# Designing a minibinder against a Moorena hydrolase

The target is an alpha/beta hydrolase family protein from Moorena, possibly a single domain of it. Its site consists of a beta-strand edge and the helices and loops alongside.

Target sequence: MERQELFESKGAKIYGTLTLPEGVENPSACLFIGGSFPQTREGNLDNSKTDWFPTPLPERNLFRDEARILEEIGIATFRYDKRGCGQSEGNFNTTRLFDLVDDARMALEWMRSIPEIDSSRIGVLGQIDILTALEER

The starting minibinder has 69 residues: MNPPLVVESNYGVNEDGDLVLRFRATYDEDGEEKTDAYEIIATGLSDEEFLSELKSVLKKIFDKLINAR

Computed backbone of the complex, before any changes:
């Protein structure tokens, strides 16, 4: 089951998709965190930011496919549009690494607040530049 | 505090020109931090074959989260 959700971070509403496995009580969960690129919740480059790269990265919908697979094995997921991308507020051109790290922290805090998942078993899946910064802070 | 499972993913091209999806999963097991690595060579796979491989890898990785303490 998929549900549109949002959380607030540093004055912006950040929108995402929560995926809940049907018939699983208190599931573990995984937060998807994109890298430093202007990515939507599906893991693709946001086309409204096309002048960032001379050639767009492949659109594989990797986060969507991974979310569907995890749902099949009974794991909830949350994936969100990065600040200034997709439906999320903000301006990616003025977004810094610290902003993205803070957004990821707020996403994790938001996930810990939902009663539909086991807040003690929330993992993360993401790209190294954001994951490294999150760990160091 | 720390997530019980942290999975780094990377999608790129290897020395042979193949598209490769790599995962590095870090978790605690019996009080020790462990890291497992996986890869899927996407070049030459149909979409169905790629998703089958991805499912197999994610099941192995996320077994750690189901059993985390």
């Amino acid at each position: 089951m998929e549900r549109q959700e949002l959380f607030e971070s540093k004055g912006a509403k950040i929108y995402g998709t929560l995926t809940l496995p049907e018939g699983v009580e208190n599931p573990s969960a995984c937060l998807f965190i994109g890298g430093s690129f202007p990515q939507t919740r599906e893991g693709n480059l946001d086309n409204s930011k096309t002048d960032w790269f001379p050639t767009p990265l492949p659109e594989r919908n990797l986060f969507r496919d991974e979310a569907r697979i995890l749902e099949e094995i009974g794991i909830a997921t949350f994936r969100y549009d990065k600040r200034g991308c997709g439906q999320s507020e903000g301006n990616f051109n003025t977004t810094r690494l610290f902003d993205l790290v803070d957004d990821a922290r707020m996403a994790l805090e938001w996930m810990r607040s939902i009663p539909e998942i086991d807040s003690s078993r929330i993992g993360v899946l993401g790209q190294i530049d954001i994951l490294t910064a999150l760990e160091e802070r | 505090m720390n997530p019980p499972l942290v999975v780094e993913s990377n999608y790129g091209v290897n020395e042979d020109g193949d598209l490769v999806l790599r995962f590095r999963a870090t978790y605690d097991e019996d009080g020790e931090e462990k890291t497992d690595a996986y890869e899927i060579i996407a070049t030459g796979l149909s979409d169905e074959e790629f998703l089958s491989e991805l499912k197999s890898v994610l099941k192995k990785i996320f077994d750690k989260l189901i059993n985390a303490r």

The binder's first strand pairs with the target backbone at V124 and G126, while its helix lies against target E66, I69 and L70. Every structure and effect on binding described here comes from computation, not experiment. Each variant is made from, and compared with, the current lead, initially the starting design.

## The N-terminal loop

Problem: Does N2G make the binder stick better to the target?

Solution: No, predicted binding stays roughly where it was. Neither asparagine nor glycine makes a steady target contact here, so the side chain appears dispensable.

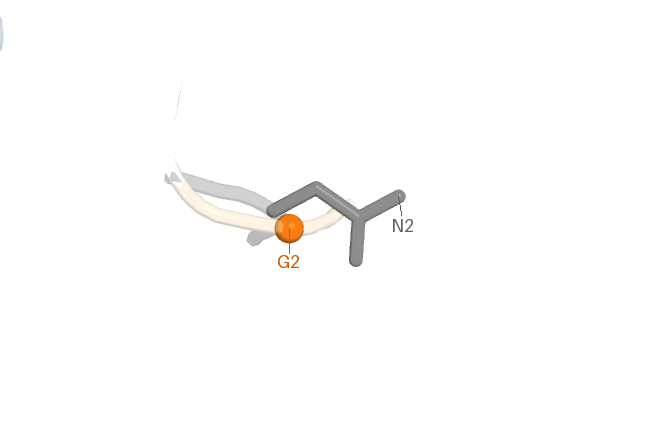
N2G, with no target residue near enough to draw; close-ups show the old side chain in gray, the new in orange and target residues in blue. Only one of the repeated predictions is pictured each time, with dashes for its possible hydrogen bonds; the discussion ignores those that don't recur across predictions.

## The helix's C-terminal end

Problem: Estimate whether F62Q improves, impairs or maintains binding.

Solution: It is predicted to impair binding severely. The phenylalanine ring sits among target C30, L70, I75 and L125, whereas glutamine rests only against target I73. Binder P3 and P4 also lose their packing. A polar amide seems a poor filling for this hydrophobic pocket.

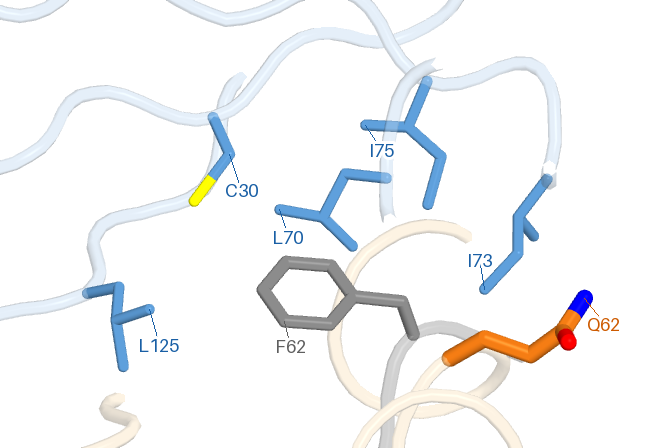
F62Q with target C30, L70, I73, I75 and L125.

Problem: Can L65V be regarded as beneficial for engaging the target?

Solution: No, it is predicted to be detrimental. Leucine lies against target S28, R121 and G123. Valine makes only a backbone hydrogen bond to R121, while binder I66 loses its own and gains contact with target I73. The shorter side chain probably lacks the necessary reach.

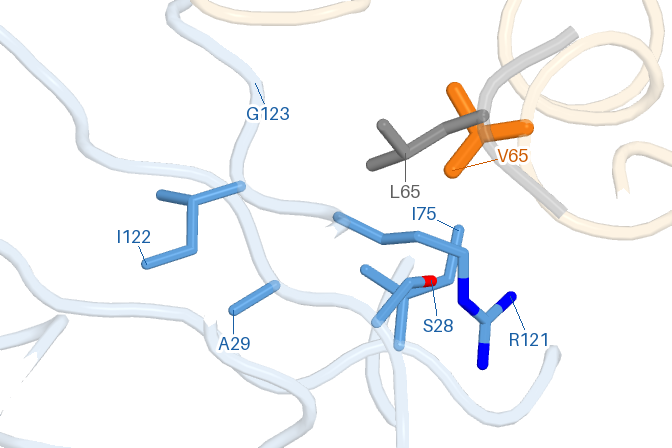
L65V with target S28, R121 and G123.

Problem: Does I66V give the binder a better grip?

Solution: No, the modelled grip is about the same. Both residues touch target I75 and form a backbone hydrogen bond to target R121, suggesting that isoleucine's extra carbon adds little.

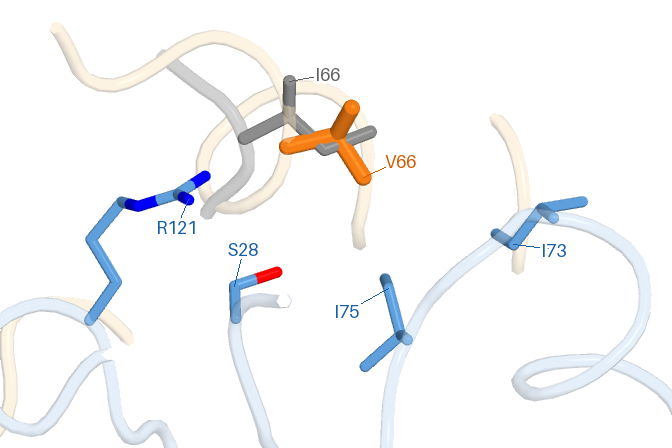
I66V beside target I75 and R121.

## The pairing strand

Problem: Is E8K likely to improve, impair or maintain binding?

Solution: It is expected to maintain binding. Lysine keeps glutamate's contact with target I128, reaches target L131 and forms a salt bridge with target E135. These additions bring no clear benefit, perhaps because water competes for surface charges.

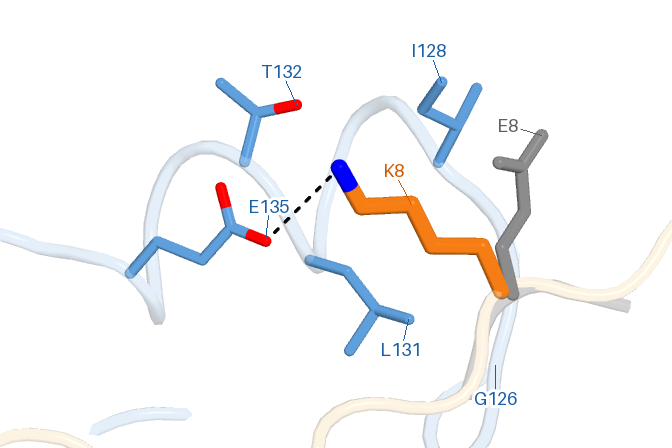
E8K with target I128, L131 and E135.

Problem: Does V7I count as beneficial?

Solution: No, it is inconsequential in the prediction. Isoleucine preserves the backbone hydrogen bonds to target V124 and G126 and the packing against target L125. Elsewhere, binder Y11 gains target L62 while binder F62 loses target L125, possibly an even trade.

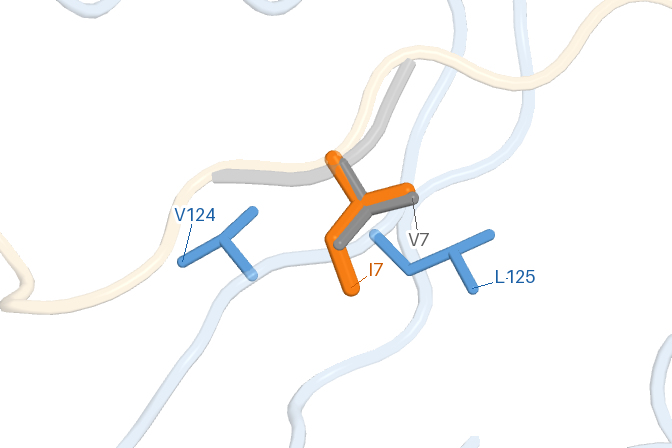
V7I beside target V124 and L125.

## The mid-helix and second strand

Problem: Does L58V help the binder hold on?

Solution: No, predicted binding gets worse. Leucine spans target E66, I69 and L70, but valine reaches only the last two. Its shorter reach, and perhaps its lower preference for helices, may explain the loss.

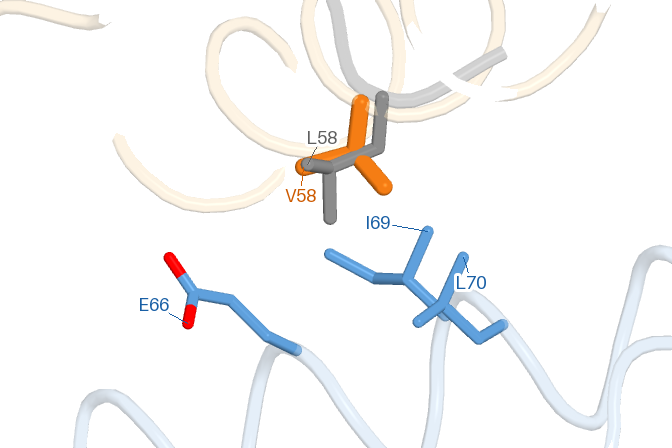
L58V with target E66, I69 and L70.

Problem: Estimate the effect of F23D on binding.

Solution: It is predicted to impair binding severely. This second-strand phenylalanine only grazes target E66 and L125, yet with aspartate the binder cannot be placed reliably. Such light contacts do not explain the loss. The ring may support the binder's own core, where a charge would be costly.

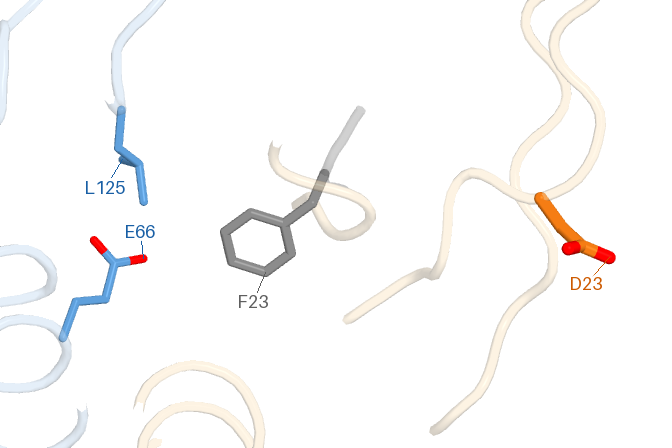
F23D, laid onto the current lead's pose, with target E66 and L125.

## Around target L62

Problem: Can S9Q be considered beneficial for engagement?

Solution: Yes, it is predicted to be beneficial, and this variant becomes the current lead. Serine, on the first strand, offers only a backbone hydrogen bond to target G126. Glutamine keeps it, lies against target L62 and L125, and hydrogen-bonds to target E66. Its length and polar tip appear to suit this mixed surface. Binder Y11 also gains target L57 and L62, and binder L19 gains target L57.

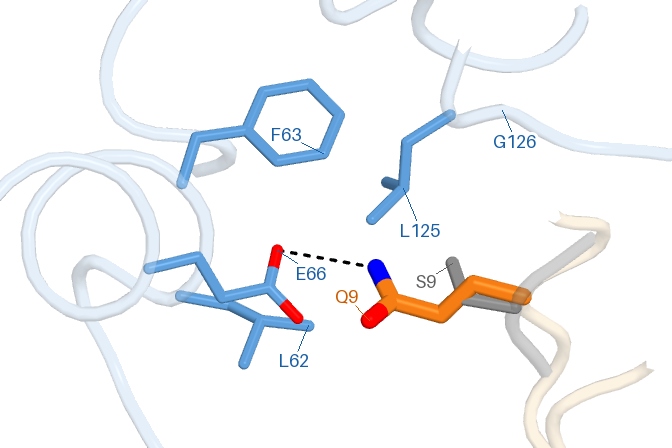
S9Q with target L62, E66, L125 and G126.

Problem: With Q9 in place, does A42L make the binder stick better?

Solution: No, computed binding barely moves. This loop position has no stable target contact with either side chain, and binder L19 loses target L57 at little apparent cost.

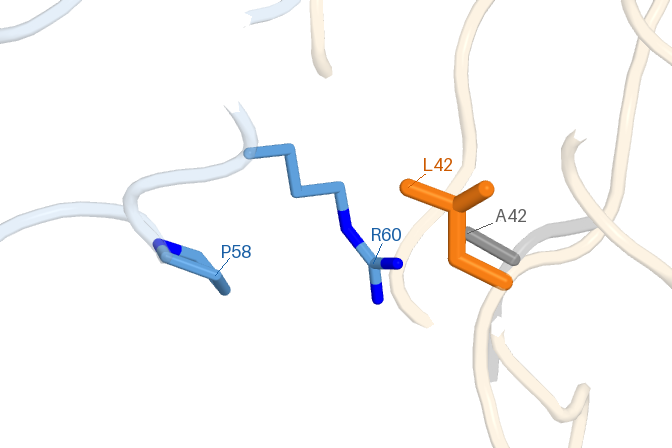
A42L with target P58 and R60.

Problem: Does F50W improve, impair or maintain binding?

Solution: It is predicted to maintain it. On the helix, phenylalanine just brushes target L62, and tryptophan brushes target L62 and D65, so the larger ring seems to find little to hold. Binder Y11 and L19 both lose target L57.

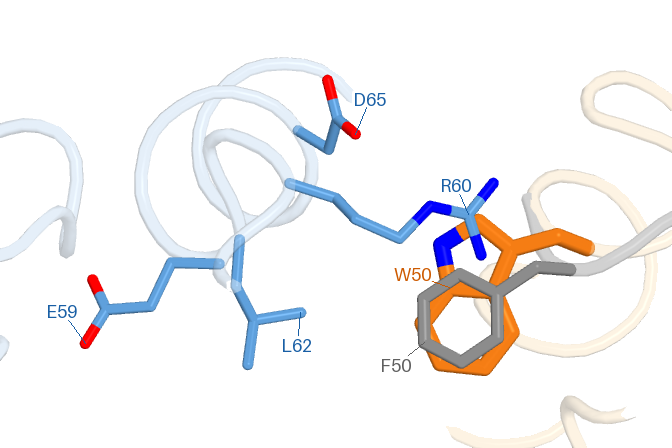
F50W near target L62 and D65.

## The pocket beneath the helix

Problem: Is F62D beneficial for engaging the target?

Solution: No, it is predicted to be highly detrimental. Aspartate touches target I73 and I75, giving up the ring's contacts with target C30, L70 and L125. Binder P4 and L65 also lose contacts, although binder L54 gains target L62. As with glutamine, a smaller polar group probably leaves the pocket poorly filled.

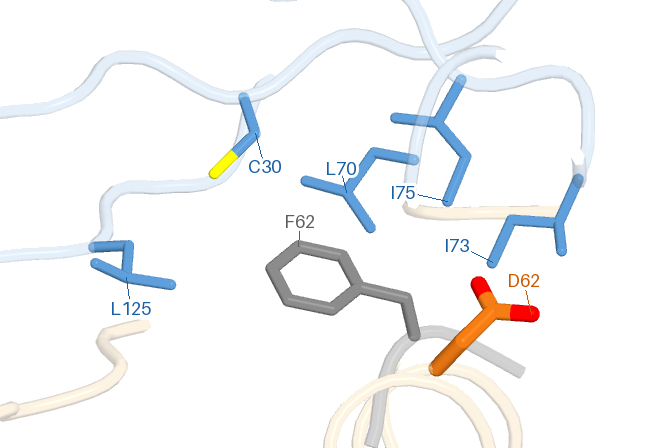
F62D with target C30, L70, I73, I75 and L125.

## The chain ends and first strand

Problem: Does V6R tighten the binder's hold?

Solution: No, predicted binding stays about level. Valine, on the first strand, touches target V124 and L131. Arginine keeps V124 and trades L131 for packing and a salt bridge with target E135, while binder R69 gains target R121. Again, pairing a charge with E135 brings no evident advantage.

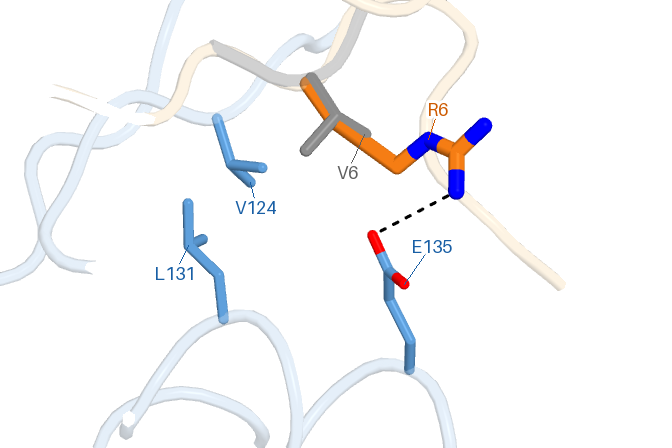
V6R with target V124, L131 and E135.

Problem: Estimate how A68D affects binding.

Solution: It is expected to maintain binding. In the C-terminal loop, alanine rests against target R121, whereas aspartate only skims it, forming no salt bridge despite the opposite charges. Binder Y11 and L19 lose target L57 here too.

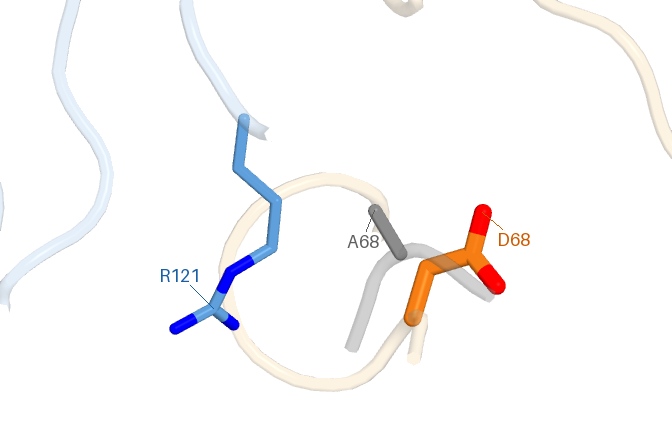
A68D beside target R121.

Problem: Can P3V be regarded as beneficial?

Solution: Yes, predicted binding improves, and this variant becomes the current lead. Proline, in the N-terminal loop, touches target V124, and valine adds target L108. Binder M1 now settles against target V124, L134 and E135, though binder Y11 and L19 lose target L57. Removing proline's rigid ring may let the loop fit this largely hydrophobic patch.

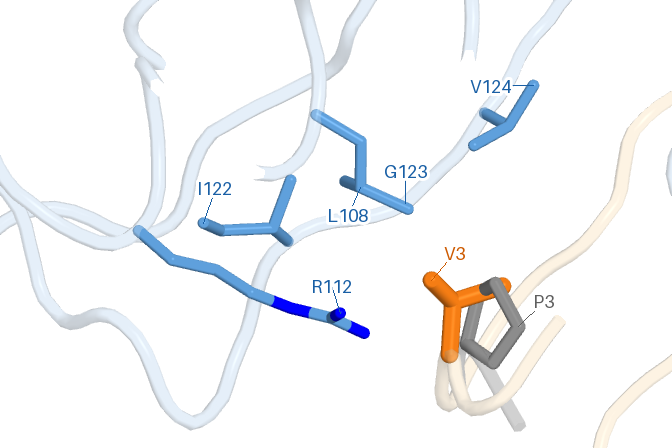
P3V with target L108, R112 and V124.

Problem: With V3 and Q9 in place, does M1K make the binder stick better?

Solution: No, predicted binding becomes far worse. Methionine's contacts with target V124, L134 and E135 disappear. Lysine forms a salt bridge with target E109 and touches target R137, but sits near the like charge of target R112. Binder V3 also loses target L108. Lost packing and repulsion probably outweigh the gains, which include a backbone hydrogen bond from binder L65 to target R121 and contact between binder I66 and target I73.

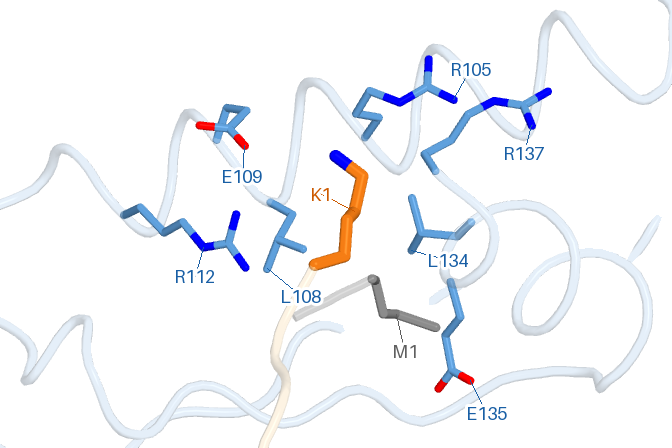
M1K with target E109, R112, L134, E135 and R137.

Problem: Is N10E likely to improve, impair or maintain binding?

Solution: It is predicted to maintain it. This first-strand asparagine scarcely reaches target Q127 and I128, and glutamate makes no lasting contact, so there appears to be little to lose.

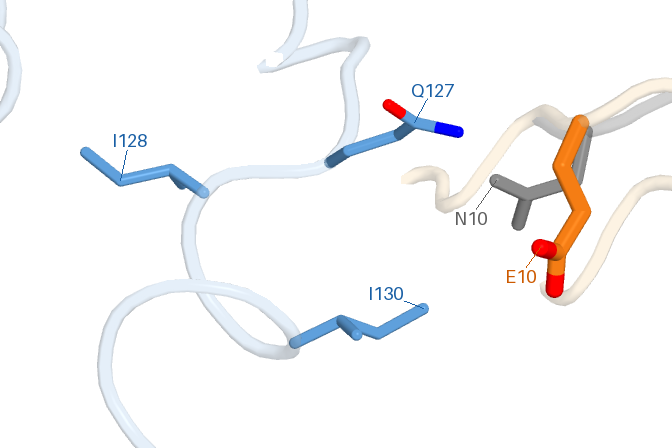
N10E with target Q127, I128 and I130.

## What this target wants

The best design carries S9Q and P3V. Its interface is modelled confidently, and its predicted binding is far better than that of the start.

Final sequence: MNVPLVVEQNYGVNEDGDLVLRFRATYDEDGEEKTDAYEIIATGLSDEEFLSELKSVLKKIFDKLINAR

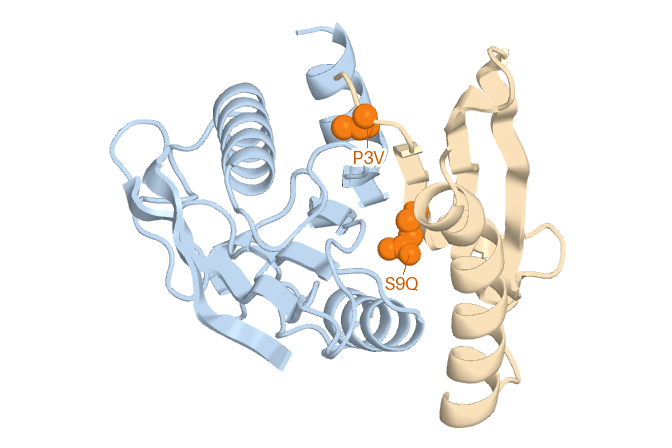
The final complex, with the target pale blue, the binder pale orange and the side chains changed by P3V and S9Q as orange spheres.

The predictions favor a strand whose backbone, at binder positions 5, 7 and 9, pairs with target V124 and G126. Position 7 accepts valine or isoleucine, while position 9 does better with glutamine, long enough to pack and reach target E66. At the N-terminus, they favor hydrophobic M1 and V3 against the patch around target L108, V124 and L134.

On the binder helix, they favor phenylalanine at 62 and the reach of leucine at 58 and 65, with either isoleucine or valine at 66. They argue against polar residues at 62, valine at 58 or 65, lysine at 1 and aspartate in place of F23. Extra salt bridges to target E135, or more bulk at binder positions 42 and 50, bring no clear predicted gain.